User: The target is a deaminase from a Campylobacterota bacterium, possibly just one domain of it.

Target sequence: MKFVTTSDAPAAIGPYSQAVIAHGLVYTSGQLGLLPNGELADSSAGKQMYQIMKNLYYILDTAGSQLTDVIKTTIYLEDMRDFEEMNEIYTYHFKEHKPARTTIAVRSLPMGVKIMIDCVALAHTNADFG

Starting nanobody, numbered sequentially like the target: QVQLQESGGGLVQAGGSLRLSCAASGIIFNIDYMAWYRQTPGKQRERIAIINFTGDIEYVDSVKGRFTISRDDAKNTMYLQMNSLIPEDTAVYYCNLGLRRRGKDYEFWGRGTQVTVSS

Predicted structure:
């Protein structure tokens, strides 16, 4: 089991890791639209979504993975009215790759953010990636 | 590797319009910004428009209100719509892309496309 840390994504500020690698899989923590320094990137759902995808990218890249290796995404929305904007940005980043996906609306999210996403991806654990 | 290709340049009469395209290929799933530059003979290359990864846009004053940068999220393609062209817009237009990977910043350039505005 390997713990993933990168300064290019928001640091873990509690009893969790940015991601964990086990059994050939990368499990990310829920990513918020925060800058690496922990400040909220923007109040809008769309800009938070862009920042989330950036954070996921850096965590996956550090783990020897990439967006095309993602097999499952879980998307938590504070308000389902943000679904279409989230989905457009999601589609921009994943392009033709289609992970299994769950999207739900929740009562609240940490720090009052509008979107949180976690994912599971294939880990490339051999020297080919790193 | 990342490659950029501009298209849509050419000759146009003053007051006319052109639309430039910049297609990005390669490993491009993490773009920090895309930008348009232009260069006239004897002058330094000037950034005229930029769009960052969240969609925020800036223009230089000389093109503001006449030029519009946009991107097609599905195609990794950026556009520059140029309206109300004047002879002073004659230049080679370059596409520029920046990204960061594994703690390092990378910058890529297209080969450029000529725009000529006749009076």
């Amino acid at each position: 089991m390997k713990f993933v840390t990168t300064s290019d994504a928001p640091a873990a500020i509690g009893p969790y890791s940015q991601a964990v690698i086990a059994h050939g899989l990368v499990y990310t923590s829920g990513q918020l639209g925060l800058l690496p320094n922990g400040e909220l990137a923007d109040s809008s759902a769309g800009k938070q979504m862009y920042q989330i995808m950036k954070n996921l990218y850096y965590i996956l890249d550090t783990a020897g993975s990439q967006l095309t290796d993602v097999i499952k995404t879980t998307i938590y929305l504070e308000d389902m009215r943000d679904f279409e904007e989230m989905n457009e940005i999601y589609t921009y980043h994943f392009k033709e790759h289609k992970p299994a996906r769950t999207t739900i609306a929740v009562r609240s999210l940490p720090m009052g953010v509008k979107i949180m996403i976690d994912c599971v991806a294939l880990a490339h654990t051999n020297a080919d990636f790193g | 590797q990342v490659q950029l290709q501009e298209s849509g340049g050419g000759l146009v009469q003053a007051g006319g319009s052109l639309r430039l395209s910049c297609a990005a290929s390669g490993i491009i799933f993490n773009i920090d910004y895309m930008a348009w530059y232009r260069q006239t003979p004897g002058k330094q290359r000037e950034r005229i428009a930029i769009i960052n990864f969240t969609g925020d846009i800036e223009y230089v004053d000389s093109v503001k209100g006449r030029f519009t940068i946009s991107r097609d999220d599905a195609k990794n393609t950026m556009y520059l719509q140029m309206n109300s062209l004047i002879p002073e817009d004659t230049a080679v237009y370059y596409c520029n892309l920046g990204l960061r990977r594994r703690g390092k910043d990378y910058e890529f350039w297209g080969r450029g496309t000529q725009v000529t505005v006749s009076s």

Model: All the structures and binding effects described here come from a prediction model, not from laboratory measurement.

User: What does R100I/R101S do?

Model: It is predicted to weaken binding sharply. In the binder's CDR3, Arg100 forms a salt bridge with target Asp8 and rests against Tyr58, while Arg101 pairs with target Asp61. The swaps remove both positive charges, and the variant cannot be placed reliably. Charge pairing probably matters here, though the blame could lie with either swap.

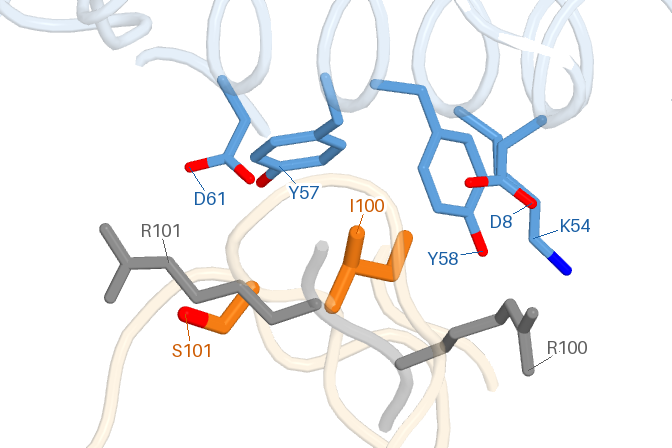
R100I/R101S near target Asp8, Tyr58 and Asp61, with old side chains in gray, new ones in orange and target residues in blue. In every panel, a dashed line is a polar contact in that particular model; some don't hold up in repeat predictions, and the text doesn't count them.

User: And F53L, in CDR2?

Model: Computed binding drops steeply. Binder Phe53 lies against Tyr50, Gln51 and Lys54 on a target helix, and with leucine there is no dependable binding arrangement. Leucine is also hydrophobic, so the ring's broad, flat shape may be what counts.

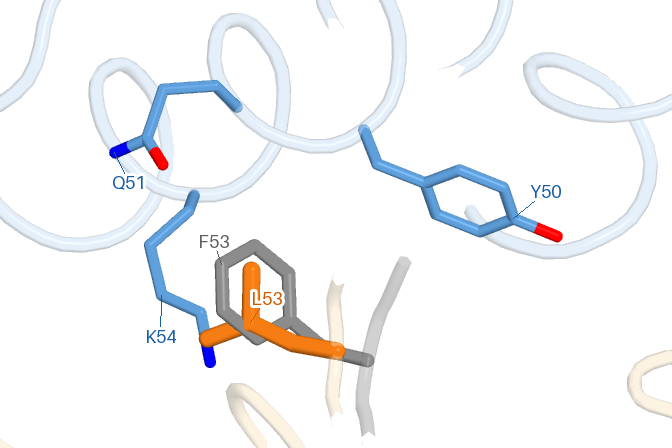
F53L laid onto the earlier design's pose, beside target Tyr50, Gln51 and Lys54.

User: How does N30F fare?

Model: Predicted binding is improved, and this variant becomes the reference. In CDR1, Asn30 touches target Lys54 and Tyr57 and hydrogen-bonds to the lysine. Phe30 keeps both neighbors without that bond. Binder Ile31 also loses its backbone bond to Lys54, while Arg101 settles against target Asp61. A ring covering the tyrosine and the lysine's hydrocarbon stem plausibly outweighs the lost bonds.

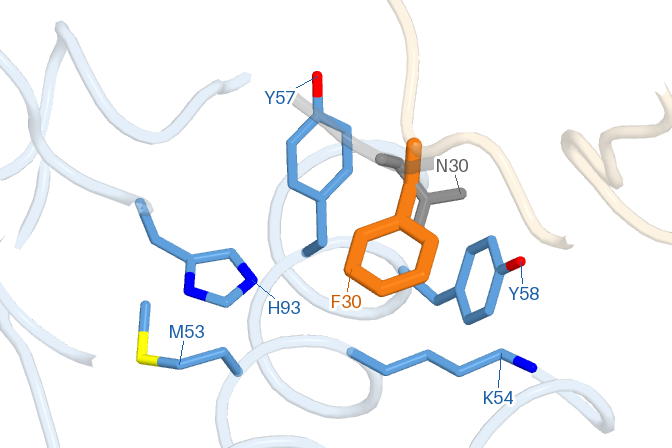
N30F among target Met53, Lys54, Tyr57, Tyr58 and His93.

User: What about I28F/Y106S?

Model: The pair comes out behind in the prediction. CDR1's Ile28 only grazes target Tyr57, and Phe28 hydrogen-bonds to it through the binder's backbone. In CDR3, Tyr106 leans on target Phe129, whereas Ser106 finds no lasting partner. Binder Arg101 also stops nestling against Asp61. Losing the aromatic contact may be the cost, but neither swap is tested alone.

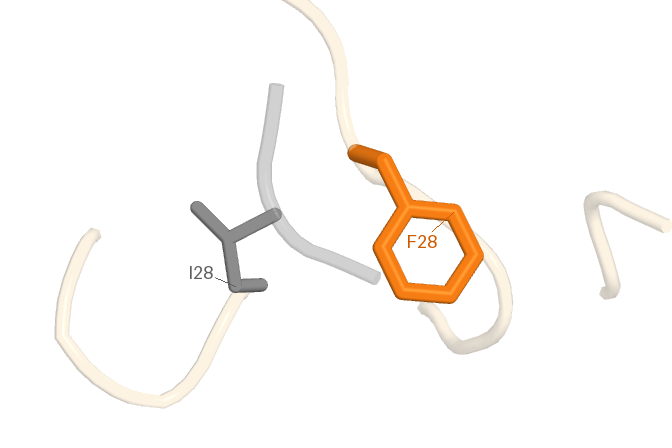
I28F, with no target residue near enough to be drawn.

User: What happens with F53Y?

Model: Computed binding goes down. Binder Tyr53 still lies against target Tyr50 and Lys54 and adds hydrogen bonds to His93 and the Tyr50 backbone, but it loses Gln51. The new bonds may not repay the cost of taking a hydroxyl out of water and repositioning the ring.

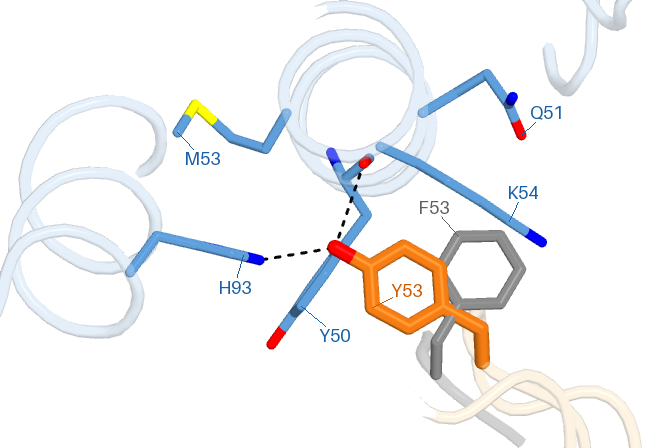
F53Y with target Tyr50, Gln51, Met53, Lys54 and His93.

User: And T54N/R102H?

Model: This variant comes out ahead in the prediction and is the new reference. In CDR2, Asn54 keeps threonine's contacts with target Lys47 and Tyr50 and adds a hydrogen bond from its own backbone to Lys47. In CDR3, His102 trades arginine's salt bridges with target Asp61 and Asp128 for hydrogen bonding to Asp61. Binder Gly103 loses its backbone bond to Asp8. Asparagine may suit the CDR2 turn, though this comparison cannot separate the swaps.

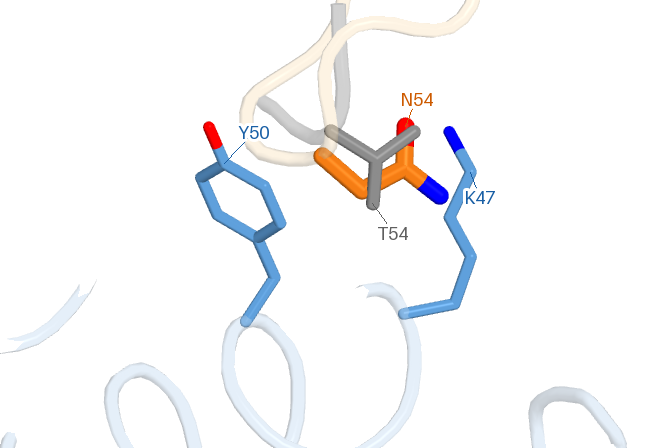
T54N next to target Lys47 and Tyr50.

User: What does G55F do?

Model: It is predicted to strengthen binding, so it joins the reference. Gly55 in CDR2 has no side chain and merely brushes target Lys47. Phe55 reaches target Tyr50 and Tyr92, probably burying aromatic surface that glycine cannot cover.

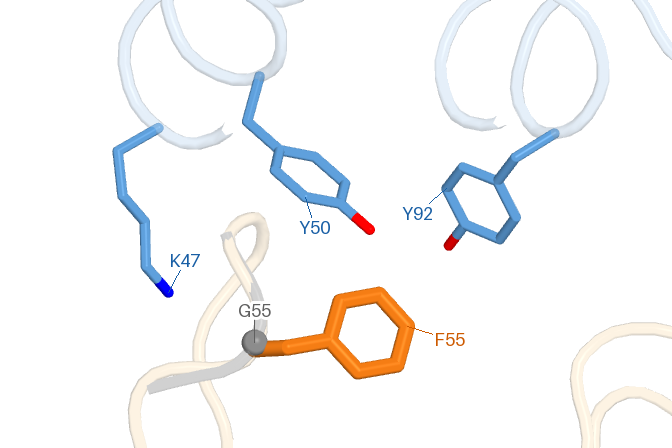
G55F with target Lys47, Tyr50 and Tyr92.

User: How about I27Q?

Model: Predicted binding is essentially unchanged, and the reference keeps Ile27. That CDR1 residue touches Phe129 and Gly130 at the target's C-terminus. Gln27 makes no persistent contact, while binder Arg100 gains a backbone hydrogen bond to target Tyr57. Either the tail contact is worth little or the new bond offsets it.

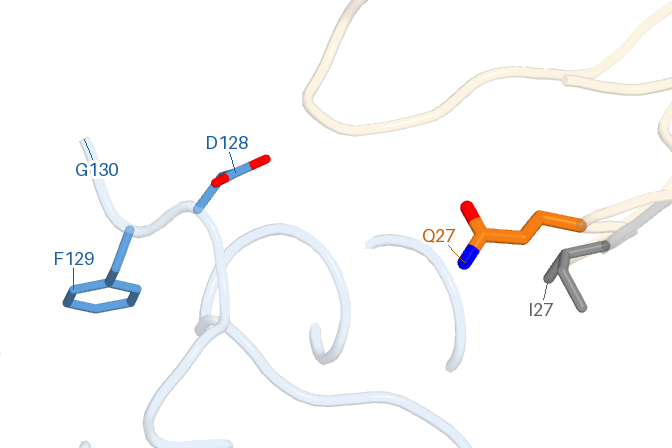
I27Q near target Asp128, Phe129 and Gly130.

User: And N54L?

Model: Predicted binding is much weaker. Binder Leu54 still touches target Lys47, but loses asparagine's backbone bond to it and the contact with Tyr50. Neighboring Phe55 also leaves target Tyr92. This suggests that a small polar residue here helps position the CDR2 loop.

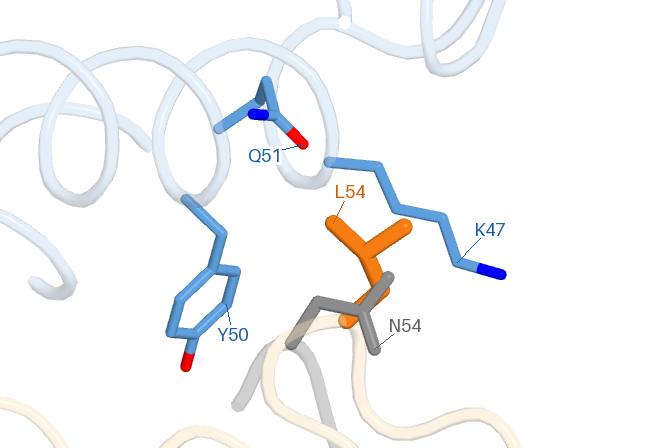
N54L beside target Lys47, Tyr50 and Gln51.

User: What is the effect of F30I?

Model: Computed binding falls a long way. In the current reference, binder Phe30 spans target Lys54, Tyr57 and His93. Ile30 retains only Tyr57, although binder Arg101 gains close contact with Asp61. The shorter, branched side chain seems unable to cover the same patch, so hydrophobicity alone is probably not enough.

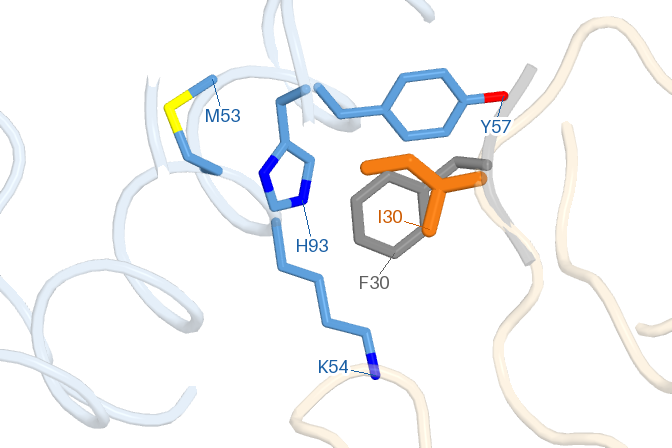
F30I among target Met53, Lys54, Tyr57 and His93.

User: What about F53W?

Model: Predicted binding is greatly reduced. Binder Trp53 touches target Tyr50, Gln51 and Lys54 just as phenylalanine does, so the contacts do not explain the drop. The larger ring system may simply fit less well.

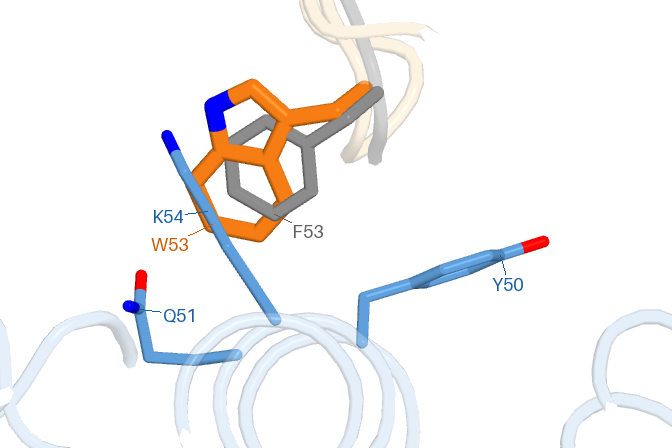
F53W against target Tyr50, Gln51 and Lys54.

User: And F53R?

Model: It comes out far behind in the prediction. Phenylalanine's fit against target Tyr50, Gln51 and Lys54 gives way to a complex with no trustworthy arrangement. Arginine replaces a rigid ring with a flexible chain and would bring positive charge near Lys54, both plausible penalties.

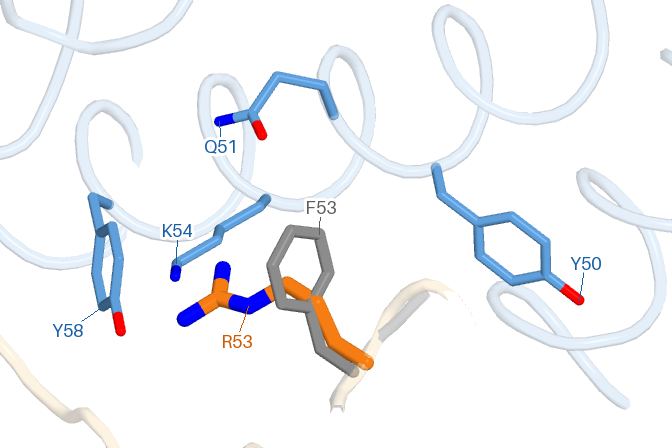
F53R laid onto the earlier design's pose, near target Tyr50, Gln51, Lys54 and Tyr58.

User: How does F29W/F55I do?

Model: Computed binding goes down sharply. In CDR1, Trp29 rests on target Tyr57 as Phe29 does. Binder Ile55 keeps target Tyr50 but misses Tyr92. Nearby, binder Phe53 exchanges Gln51 for His93, and Asn54 loses both Tyr50 and its backbone bond to Lys47. The disturbance centers on CDR2, although either swap could contribute.

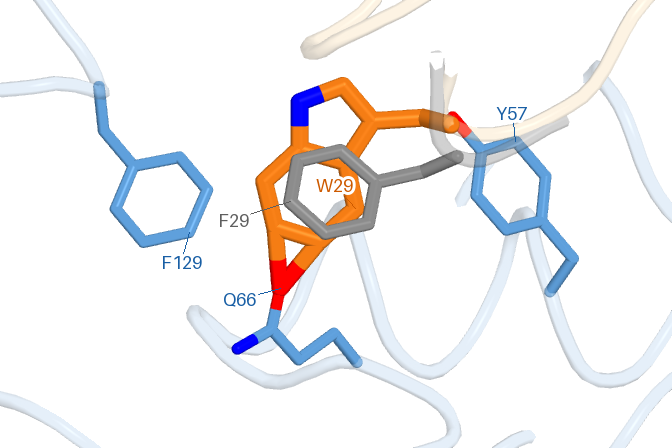
F29W with target Tyr57, Gln66 and Phe129.

User: What about F29K/F53I?

Model: Predicted binding is far weaker, and the nanobody shifts on the target. Binder Lys29 still touches Tyr57, but Ile53 abandons the Tyr50, Gln51 and Lys54 patch for target Leu35. Binder Asn54 loses its Lys47 backbone bond and Tyr50, and Phe55 loses Tyr92. Binder Phe30 now meets Tyr50, and Ile31 bonds through its backbone to target Tyr50 and Lys54, apparently without compensating. The result fits the other swaps at binder position 53, but Lys29 may share the blame.

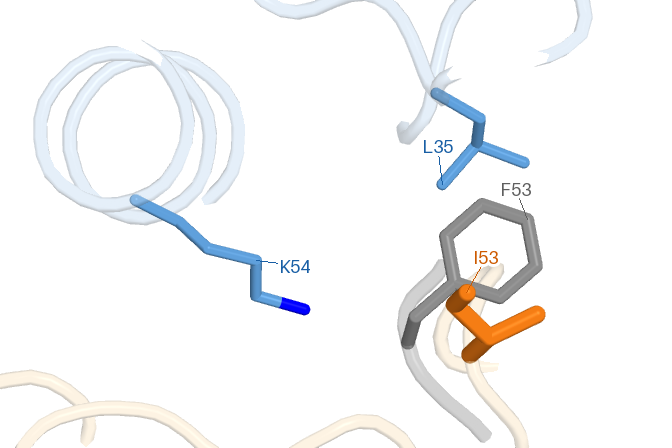
F53I near target Leu35 and Lys54, with the old binder laid onto the new pose.

User: And D32E/N54I?

Model: Together they are predicted to weaken binding greatly. In CDR1, Glu32 preserves aspartate's salt bridge with target Lys54 and adds a hydrogen bond to Tyr58. Binder Ile54 keeps target Lys47 and Tyr50 but loses the backbone bond to Lys47. That loss echoes N54L, though the longer glutamate could also be costly.

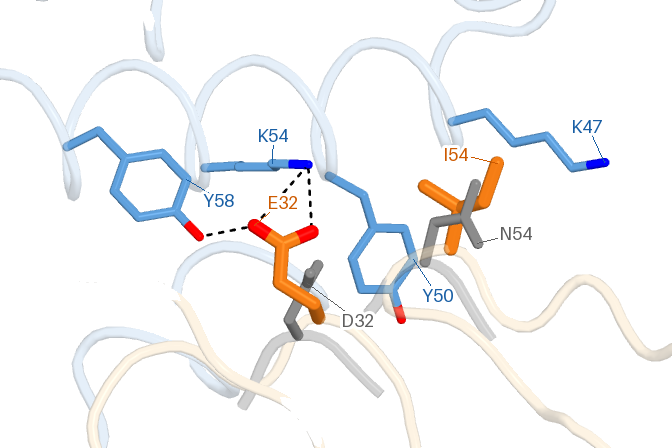
D32E/N54I with target Lys47, Tyr50, Lys54 and Tyr58.

User: What does D56K/R100M do?

Model: Predicted binding is heavily reduced. In the reference, CDR2's Asp56 pairs with target Lys47, while Arg100 pairs with target Asp8 and lies against Tyr58. The variant reverses the first charge, removes the second and has no reliable placement. Broken charge pairing is a likely cause, with each swap's share unknown.

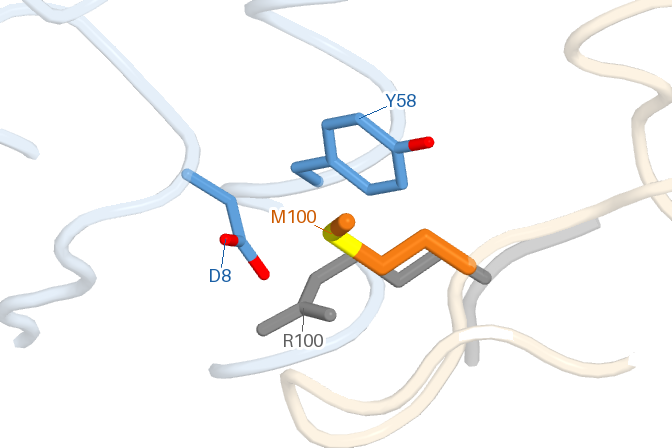
R100M laid onto the earlier design's pose, beside target Asp8 and Tyr58.

User: How about H102R?

Model: Computed binding stays about level, so the reference retains His102, which touches and hydrogen-bonds to target Asp61. Arg102 keeps the bond from its own backbone, forms a salt bridge with Asp61, and bonds to the backbones of target Asp61 and Ala127. Since undoing R102H matters little here, T54N probably supplied that pair's earlier gain.

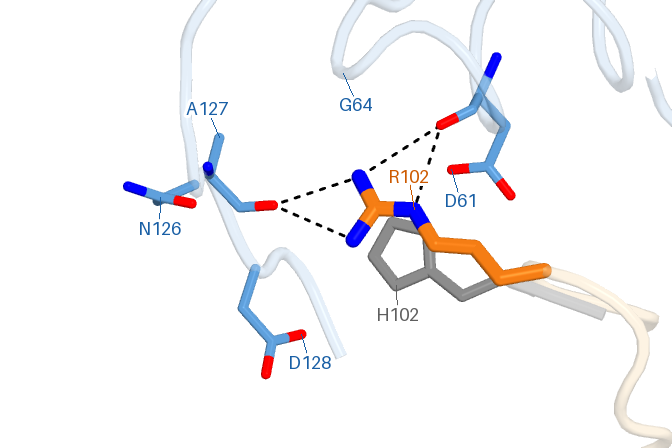
H102R near target Asp61, Gly64, Asn126, Ala127 and Asp128.

User: Which design is best overall?

Model: The one carrying N30F/T54N/G55F/R102H. Its predicted binding is much stronger than the starting nanobody's, and its interface is modelled with confidence.

Its sequence: QVQLQESGGGLVQAGGSLRLSCAASGIIFFIDYMAWYRQTPGKQRERIAIINFNFDIEYVDSVKGRFTISRDDAKNTMYLQMNSLIPEDTAVYYCNLGLRRHGKDYEFWGRGTQVTVSS

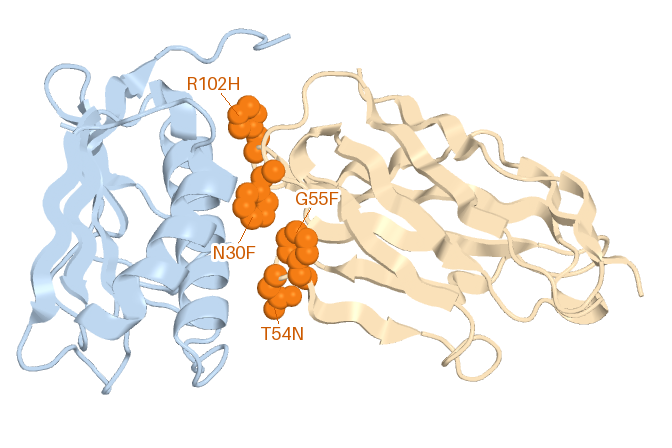
The whole final complex, with the target in pale blue, the binder in pale orange and side chains that differ from the start as orange spheres.

User: What does this target want from a binder?

Model: The predictions favor aromatic rings against its helical face. Phenylalanine at binder position 30 covers target Lys54, Tyr57 and His93; at 53, Tyr50, Gln51 and Lys54; and at 55, Tyr50 and Tyr92. Binder Phe29 rests on Tyr57, though it is never changed alone. Position 54 does best with asparagine, whose backbone bonds to target Lys47.

Around the rings, the favored design matches charges: binder Asp32 with target Lys54, Asp56 with Lys47, Arg100 with Asp8 and Arg101 with Asp61. Evidence for these comes only from combined swaps. There is more freedom at binder position 27, which accepts isoleucine or glutamine, and at 102, which accepts histidine or arginine.

The predictions argue against isoleucine at binder position 30, aliphatic side chains at 54, stripping or reversing the paired charges, and every replacement tried for Phe53, even the other aromatics.